Researcher: The target is a 3D domain-containing protein from Eubacterium sp., possibly just one domain of it. Its site is mostly loops, flanked by strands and a helix, and the binder is an antibody Fv.

Target sequence: MKKDNKTDKFKAKKKSKKKSKKKKQKKLIGNFKITAYCIHGRTASGTTTTANRTIAADPSVLPYGTEVVINGRTYVVEDTGGAIKNNRIDIYMSTYDEAIQWGVKNVDVYYAK

Starting Fv: VH: QVQLVQSGAEVKKPGSSVKVSCKASGGSFRYFAVSWVRQAPGQGLEWMGWITAVLGRPNYAQKFQGRVIITADESSNTAYMELNSLKSEDTAVYYCAKITSEIDPDDPNYVALYLDIWGQGTMVTVSS VL: DIVLTQTPLSLPVSLGDQASISCRSSQSLLYSNGNSYLHWYLQKPGQSPKLLIYKVSNRASGVPDRFSGSGSGTDFTLKISRVEAEDLGVYFCSQGDSDMVFTFGAGTKLELK

This is the structural model for those sequences.
């Protein structure tokens, strides 16, 4: 046997709370044209392509080993190529379908620090 | 469904250069890796190098380092192999082939690489 | 550098024969997980090579089941249960490693007696 109690009287005491507003301030690097690639193997920096880690970038803009945040995920600059210059980034993805679904996006990129 | 069509046969003199084209259709060339392999008459297969179209980064076999230039043009879906300072021993059929790469599921540092689609070949004859 | 040694270099057969081709690697192709990656190509007379078997034992699309591959580490075998006329040509074993280096065996010519 179920019994519903409808009691809607609350005595609310509103107290002013001092809240420390601690907002993570990410350092913006810039807006990048971001595409994807899915060719597995040794990167230009000598690592192996790894999903959710490896990106290709222009090393004169973002040196190898630089950690960046793209859409909330941290990546590491490990790769490059003659087509990857200036504000271009390619994200390594483990499958062709993932790379196709990413398409082409212009995204603000931040230092992970 | 992926097809690779190469440029026609060439006859060259020693000391000159040759540039062979490889046009892809049926698939997204942007995501291809294209390998170049040659075969001298009556001989086996010799790998020369490869390029990824999306990165535009070539990788060369040590034997051909300094003599070969491999490029890709995404707008025309075409890869190129240029071989300089030709010698009579460079007489061969030159093939382009699409690389398929697969990560070992248990260790991403290990990658299987094989050539699943081949062009028809381009005969290059170097004679004085 | 990895050297792939094929035996025999010439294999004369009658149609309907079973054929066996060996490929030996100068270095183990065995990964820590127990897998090896060795591939086979068939070059029919006047044609370009075509993928026959990939990753030791997987038949490429359209390859009949009379072809089988086996082996691990340094020793690999291609078998044809009943040779047909369309099977004549040169068979190459091959590997591509994580350093993006491809190597080929010298080839085995399957030909009629």
């Amino acid at each position: 046997m179920k019994k519903d109690n409808k009691t809607d009287k609350f005595k609310a005491k509103k107290k002013s709370k001092k809240k420390s507003k601690k907002k993570k301030q990410k350092k913006l690097i810039g807006n990048f044209k971001i595409t994807a690639y899915c060719i597995h193997g040794r990167t230009a920096s000598g690592t192996t392509t790894t999903a959710n880690r490896t990106i290709a970038a222009d090393p004169s803009v973002l040196p190898y080993g630089t950690e960046v945040v793209i859409n909330g995920r941290t990546y590491v600059v490990e790769d490059t190529g003659g087509a990857i210059k200036n504000n271009r980034i390619d994200i390594y993805m483990s499958t062709y379908d993932e790379a196709i679904q990413w398409g082409v996006k212009n995204v603000d990129v931040y230092y992970a620090k | 469904q992926v097809q690779l069509v190469q440029s026609g046969a060439e006859v060259k003199k020693p000391g000159s250069s040759v540039k062979v084209s490889c046009k892809a259709s049926g698939g997204s060339f942007r995501y291809f890796a294209v390998s170049w392999v040659r075969q001298a008459p009556g001989q086996g297969l010799e790998w020369m190098g490869w390029i990824t179209a999306v990165l535009g980064r070539p990788n060369y076999a040590q034997k051909f380092q300094g003599r070969v230039i491999i490029t890709a043009d995404e707008s025309s879906n075409t890869a190129y192999m240029e071989l300089n300072s030709l010698k009579s021993e460079d007489t061969a059929v030159y093939y382009c082939a699409k690389i398929t790469s697969e990560i070992d599921p248990d260790d991403p540092n290990y990658v299987a690489l094989y050539l699943d689609i081949w062009g028809q070949g381009t005969m290059v004859t170097v004679s004085s | 550098d990895i050297v792939l040694t094929q035996t025999p270099l010439s294999l004369p057969v009658s149609l309907g024969d079973q054929a066996s081709i060996s490929c030996r690697s100068s270095q183990s192709l065995l990964y820590s997980n127990g897998n090896s990656y060795l591939h086979w190509y068939l070059q029919k007379p006047g044609q370009s090579p075509k993928l026959l078997i990939y990753k030791v034992s997987n038949r490429a699309s359209g390859v009949p089941d009379r072809f089988s591959g086996s082996g691990s580490g340094t020793d690999f075998t291609l078998k044809i249960s009943r040779v047909e006329a369309e099977d004549l040509g040169v068979y190459f074993c091959s590997q591509g490693d994580s350093d993006m280096v491809f190597t080929f065996g010298a080839g085995t010519k399957l030909e009629l007696k």

How do they meet?

Modeller: All structures and binding effects here are predictions, so experiments might disagree. Numbering runs sequentially along each chain, not by an antibody scheme. Heavy-chain CDR-H1 lies against the target's helix, CDR-H2 meets target Tyr37, Ile39 and the loop from Asp79 to Ile84, and CDR-H3 covers target His40. Light-chain CDR-L3 reaches target Gly41 and Arg42. This design is our first template, the best so far, against which a candidate is judged.

Researcher: How's binding affected by heavy-chain R57K?

Modeller: Very negatively, in the prediction. In CDR-H2, Arg57 forms a salt bridge with target Asp79, hydrogen-bonds to the Thr80 backbone and rests against Ala44 and Gly81. With lysine, no reliable complex emerges. The charge is unchanged, so arginine's broad, flat guanidinium group probably matters.

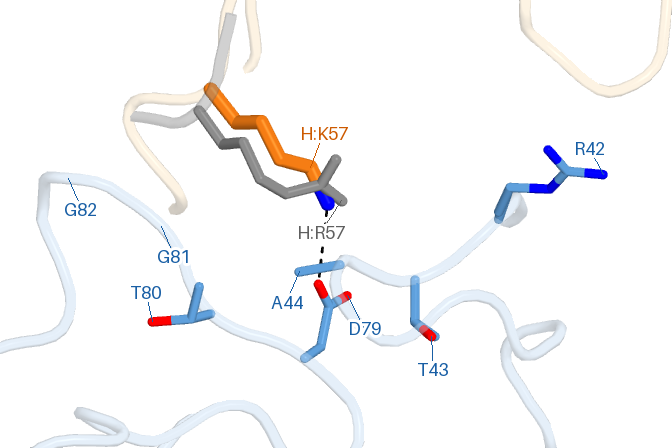
Heavy-chain R57K near target Asp79 and Thr80, with the old side chain gray, the new one orange and target residues blue. In every panel, a dashed line is a polar contact in that particular model; the discussion ignores those that don't recur across predictions.

Researcher: Could you help me understand the effect of heavy-chain V111F on recognition?

Modeller: Predicted recognition improves. Val111, in CDR-H3, touches target His40, while phenylalanine reaches Gly41 too. Glycine leaves its backbone exposed, which may suit a flat ring. This candidate becomes the template.

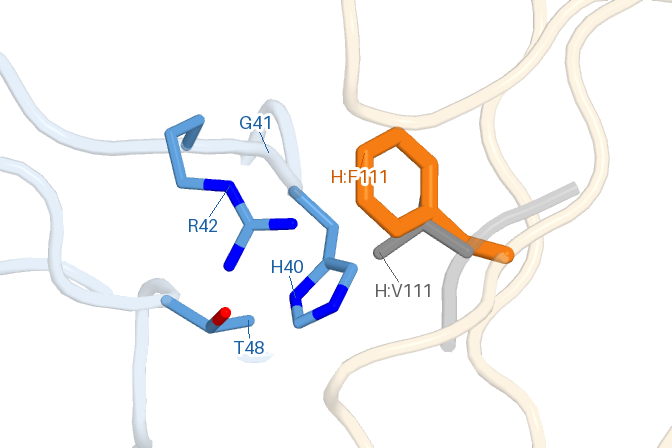
Heavy-chain V111F beside target His40 and Gly41.

Researcher: Does heavy-chain F111R leave affinity intact?

Modeller: No, predicted affinity drops sharply. The ring's fit against target His40 and Gly41 gives way to an uncertain pose. A flexible, charged side chain is probably costly to bury here, especially near target Arg42. Phe111 stays.

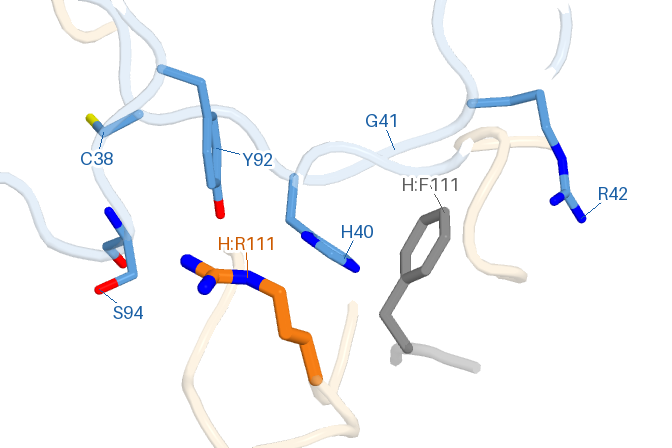
Heavy-chain F111R laid onto the template's pose, near target His40, Gly41 and Arg42.

Researcher: What does heavy-chain Y31W do to binding?

Modeller: It helps, as modelled. Tyr31, in CDR-H1, lies against Tyr96, Ala99 and Ile100 of the target's helix. Tryptophan keeps those and adds Cys38, so its larger ring seems to fill this hydrophobic patch better.

Other contacts shift too. Heavy-chain Arg30 stops packing on target Thr35, moves away from the like-charged Arg88 and bonds to the Ala36 backbone. Heavy-chain Arg57 and light-chain Ser98 gain hydrogen bonds to target Arg42, while heavy-chain Ala33 slips from target Ile39. This is the new template.

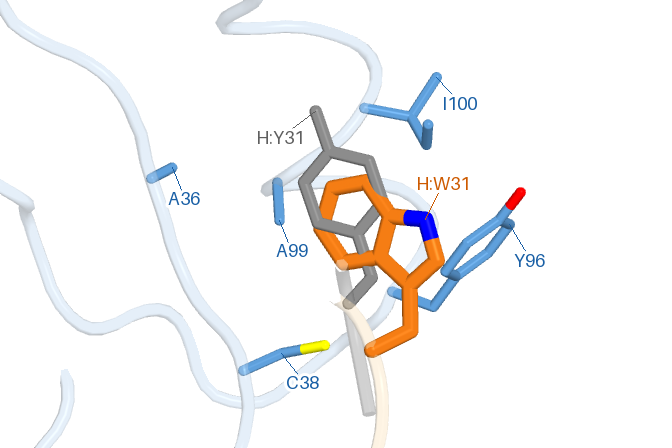
Heavy-chain Y31W among target Cys38, Tyr96, Ala99 and Ile100.

Researcher: How is recognition with heavy-chain R57K, I103V, P108E and F111V together?

Modeller: It suffers badly in the prediction, with no dependable pose. In the template, Arg57 holds target Asp79, Ile103 touches His40, Pro108's backbone bonds to His40, and Phe111 covers His40, Gly41 and Thr48. The candidate disturbs both target loops at once, so no single substitution can be blamed.

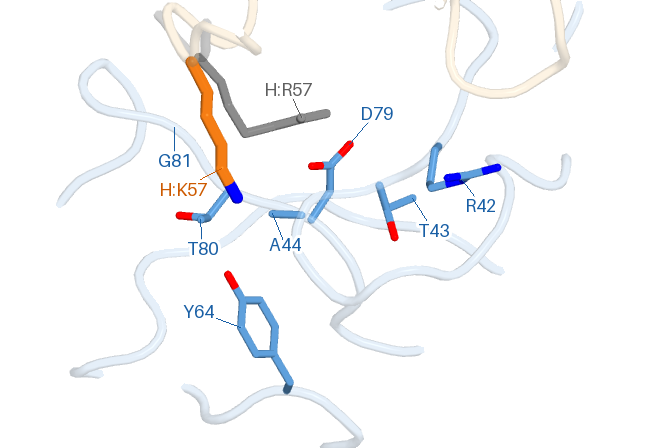
Heavy-chain R57K laid onto the template's pose, near target Arg42, Asp79 and Thr80.

Researcher: Does affinity survive heavy-chain L55S?

Modeller: No, computed affinity falls steeply. Leu55, in CDR-H2, nestles against target Tyr37, Ile84 and Asp90, and its backbone bonds to those of Gly82 and Ala83. Serine yields no settled complex. It could in principle make the same backbone bonds, which suggests that leucine's hydrophobic bulk holds the loop in place.

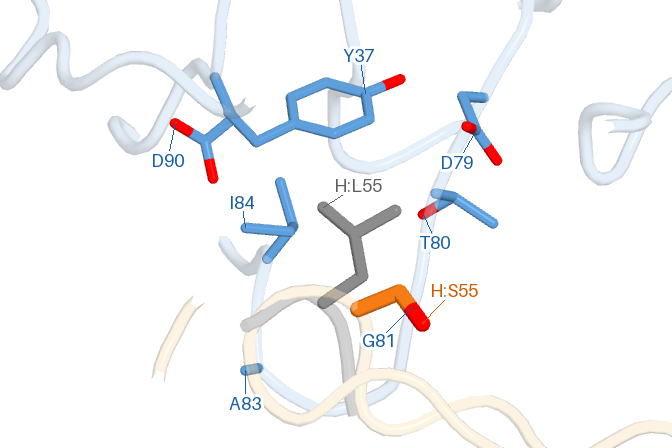
Heavy-chain L55S laid onto the template's pose, near target Tyr37, Ile84 and Asp90.

Researcher: How's binding affected by heavy-chain L55T?

Modeller: Very negatively, with no trustworthy pose predicted. Threonine has a methyl group that serine lacks, but it is still short and polar, and probably cannot fill the space between target Tyr37 and Ile84. Leu55 stays.

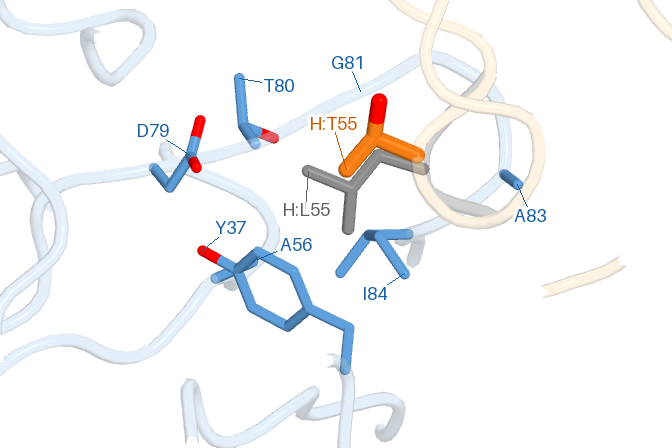
Heavy-chain L55T laid onto the template's pose, near target Tyr37, Ala83 and Ile84.

Researcher: What is the effect of heavy-chain I103H on recognition?

Modeller: Modelled recognition suffers greatly. Both side chains touch target His40 from CDR-H3. Elsewhere in the heavy chain, Ser101 gains contact with target His40, but Val54 loses Tyr37, Asn109 loses its bond to Thr48, and Arg30 nears Arg88 again. A polar ring may seat the binder differently, though the contacts don't fully explain so large a drop.

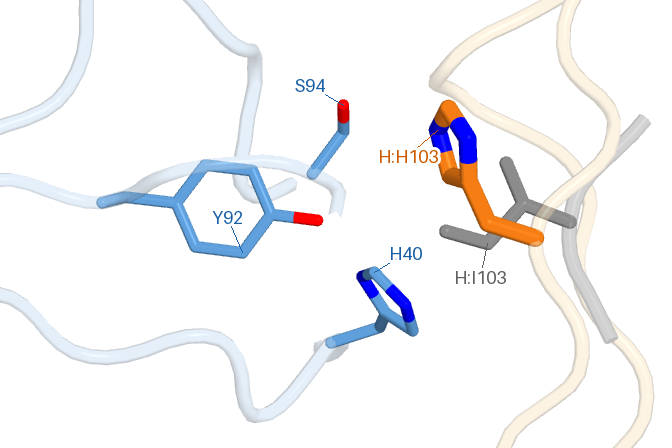
Heavy-chain I103H beside target His40, Tyr92 and Ser94.

Researcher: Do heavy-chain F32W, V54A and L55S, with light-chain M100L, leave affinity intact?

Modeller: No, expected affinity plummets and the pose is uncertain. In the template, heavy-chain Phe32 grazes target Ile39, Val54 and Leu55 share target Tyr37, and light-chain Met100 lies on target Gly41 and Arg42. L55S has a similar effect alone, so this says little about the others.

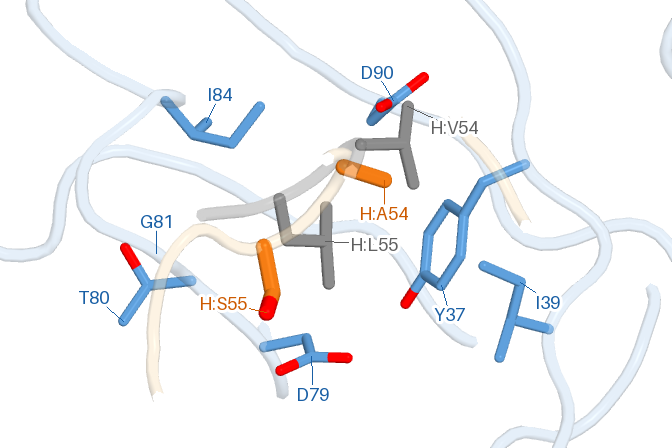
Heavy-chain L55S and V54A laid onto the template's pose, near target Tyr37 and Ile84.

Researcher: How's binding affected by heavy-chain W31Y, T52I, S101Y and P108N?

Modeller: Very negatively, and no convincing complex is predicted. In the template, Trp31 sits against the target's helix, Thr52 touches target Ile39, Ser101 brushes His40 and Pro108's backbone bonds to it. Restoring Tyr31 presumably gives up the Cys38 contact, but earlier templates dock with tyrosine, so that alone is an unlikely explanation.

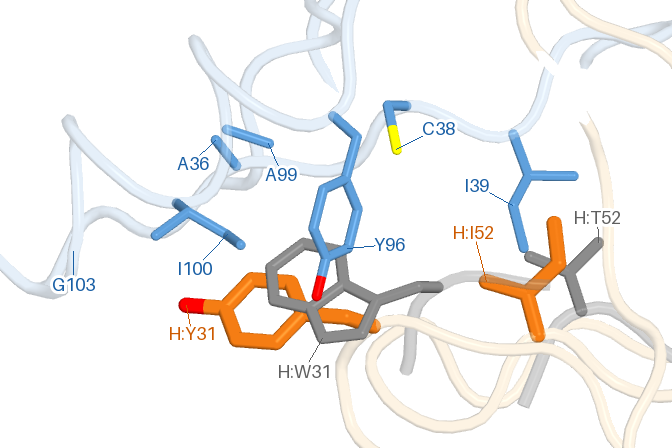
Heavy-chain W31Y and T52I near target Cys38, Ile39, Tyr96 and Ile100.

Researcher: What does heavy-chain R57K alone do to recognition, now that the template has Trp31 and Phe111?

Modeller: Predicted recognition suffers, although this time a pose holds. Lysine keeps the salt bridge with target Asp79 and the bond to the Arg42 backbone. It loses the Thr80 bond and the packing on Ala44 and Gly81. Charge seems to do only part of the job, so Arg57 stays.

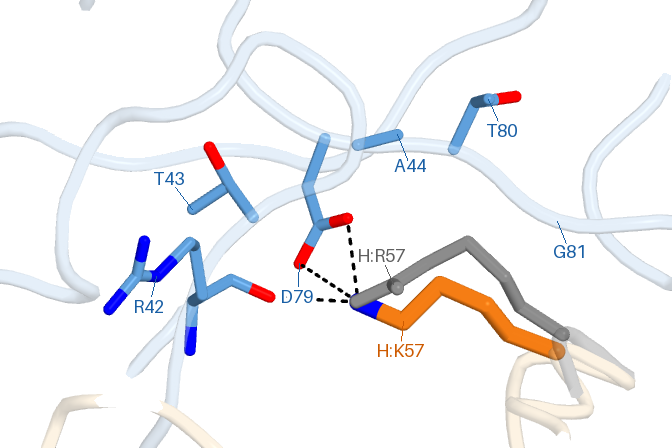
Heavy-chain R57K among target Arg42, Ala44, Asp79 and Thr80.

Researcher: Is affinity intact after heavy-chain R30Y, T52S, R57N and S101G?

Modeller: No, modelled affinity drops heavily, without a clear pose. The candidate removes the template's salt bridges from Arg30 to target Asp90 and from Arg57 to Asp79. It also trims the side chains beside target Ile39 and His40. The lost charges are plausible causes, but the effects can't be separated.

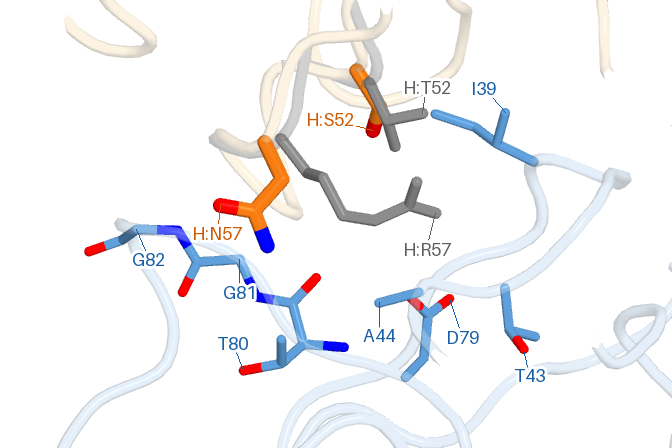
Heavy-chain R57N and T52S laid onto the template's pose, near target Ile39 and Asp79.

Researcher: How's binding affected by heavy-chain F111L?

Modeller: Negatively, in the prediction. Leucine still meets target His40 and Gly41 but misses Thr48. Heavy-chain Val54 loses target Tyr37 and Pro108 loses its His40 bond. Heavy-chain Ser101 gains contact with His40, and light-chain Asp99 a salt bridge with target Arg42, without making up the difference. An aromatic ring appears to cover this surface better.

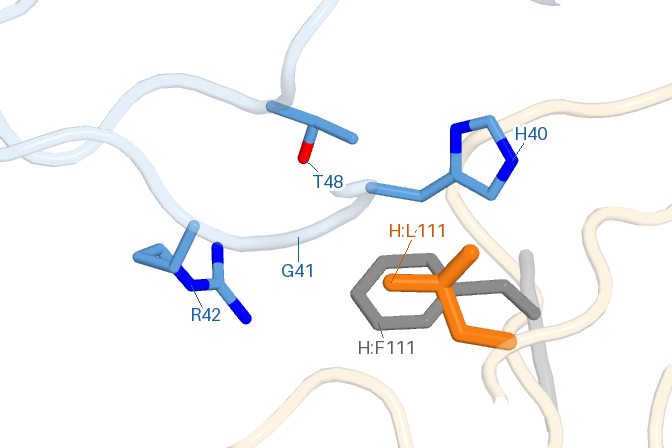
Heavy-chain F111L near target His40, Gly41 and Thr48.

Researcher: How does heavy-chain R57M change recognition?

Modeller: Computed recognition is far poorer, with no stable placement. Methionine is long, but cannot pair with target Asp79 or donate side-chain hydrogen bonds to the target's backbone. Since lysine keeps a pose on this template, positive charge seems to matter alongside shape.

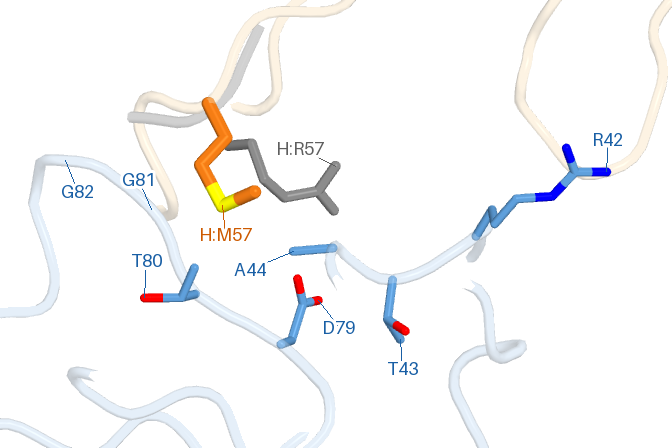
Heavy-chain R57M laid onto the template's pose, near target Asp79 and Thr80.

Researcher: Does heavy-chain P108F leave affinity intact?

Modeller: No, predicted affinity drops. Proline's backbone bond to target His40 gives way to glancing contacts with His40, Thr48 and Thr50. Heavy-chain Asn109 loses its Thr48 bond, and light-chain Met100 leaves target Arg42, though light-chain Asp99 pairs with it. Proline may help shape CDR-H3, and it stays.

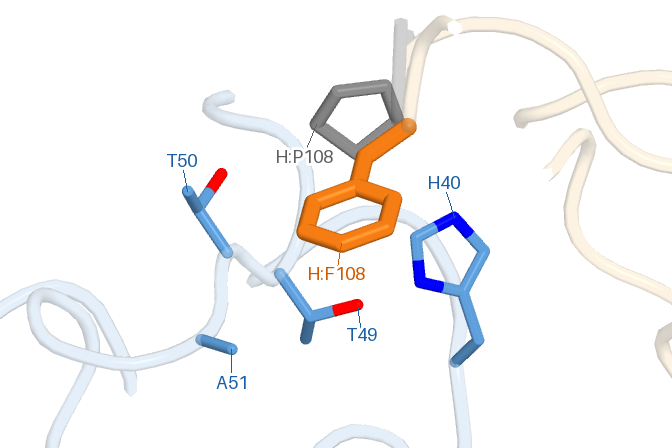
Heavy-chain P108F near target His40, Thr49 and Thr50.

Researcher: How's binding affected by heavy-chain T52I alone?

Modeller: Very positively, as modelled. Both residues touch target Ile39 from CDR-H2, and heavy-chain Pro108 even loses its His40 bond, so the contacts don't explain the size of the gain. Isoleucine keeps threonine's branching but replaces its hydroxyl with hydrocarbon, probably a better match for Ile39. The earlier combination containing T52I hid this benefit. This candidate becomes the template.

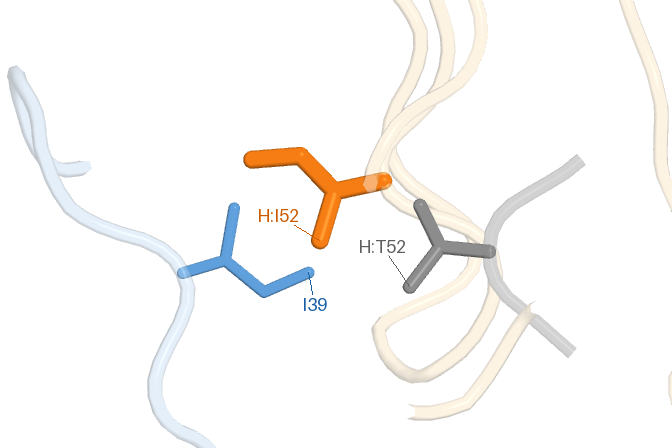
Heavy-chain T52I against target Ile39.

Researcher: Could you help me understand recognition with heavy-chain A33P, T100H, Y110T and L113Y?

Modeller: Predicted recognition improves. In CDR-H1, Ala33 only skims target Ile39, whereas proline packs against it. In CDR-H3, Leu113 has no lasting target contact, whereas tyrosine hydrogen-bonds to the His40 backbone. Positions 100 and 110 make no consistent contact before or after. The new contacts may explain the gain, but no substitution is isolated. All four are carried forward.

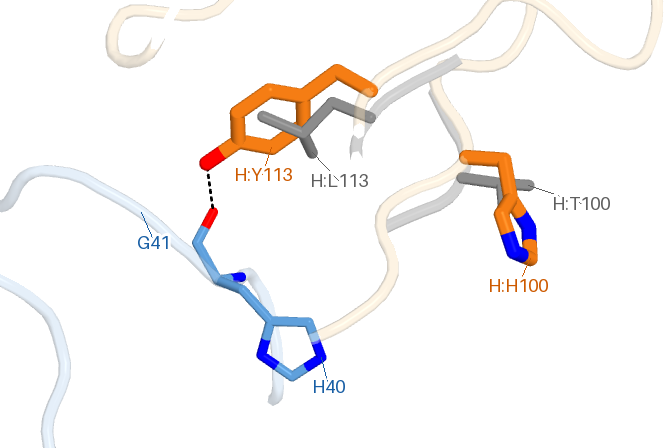
Heavy-chain L113Y and T100H, with target His40 and Gly41.

Researcher: Which design is best overall?

Modeller: That last candidate, carrying heavy-chain Y31W, A33P, T52I, T100H, Y110T, V111F and L113Y. It is predicted to bind far better than the starting design, with a confidently modelled interface.

Final Fv: VH: QVQLVQSGAEVKKPGSSVKVSCKASGGSFRWFPVSWVRQAPGQGLEWMGWIIAVLGRPNYAQKFQGRVIITADESSNTAYMELNSLKSEDTAVYYCAKIHSEIDPDDPNTFAYYLDIWGQGTMVTVSS VL: DIVLTQTPLSLPVSLGDQASISCRSSQSLLYSNGNSYLHWYLQKPGQSPKLLIYKVSNRASGVPDRFSGSGSGTDFTLKISRVEAEDLGVYFCSQGDSDMVFTFGAGTKLELK

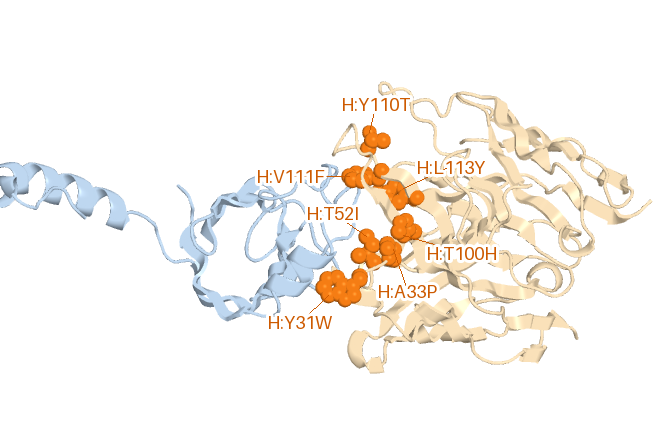
The whole final complex, with the target pale blue, the binder pale orange and the side chains that differ from the start as orange spheres.

Researcher: So what does this target want from a binder?

Modeller: The predictions favor hydrophobic packing framed by specific polar contacts, mostly from the heavy chain. There, they favor tryptophan at 31 against target Cys38 and the helix, isoleucine at 52 on Ile39, and leucine at 55 between Tyr37 and Ile84. Around target His40, they favor isoleucine at 103 and phenylalanine at 111, with proline at 108. Position 57 needs arginine's charge and shape to engage target Asp79 and the neighbouring backbone.

Heavy-chain Pro33 and Tyr113 have support only as part of a group. Heavy-chain Arg30 and light-chain Asp99 pair with target Asp90 and Arg42 respectively, but neither is varied alone.

In the heavy chain, the predictions argue against small polar residues at 55, lysine or methionine at 57, histidine at 103, phenylalanine at 108, and arginine or smaller aliphatic residues at 111. They also caution against changing several established contacts at once, which can mask a useful substitution.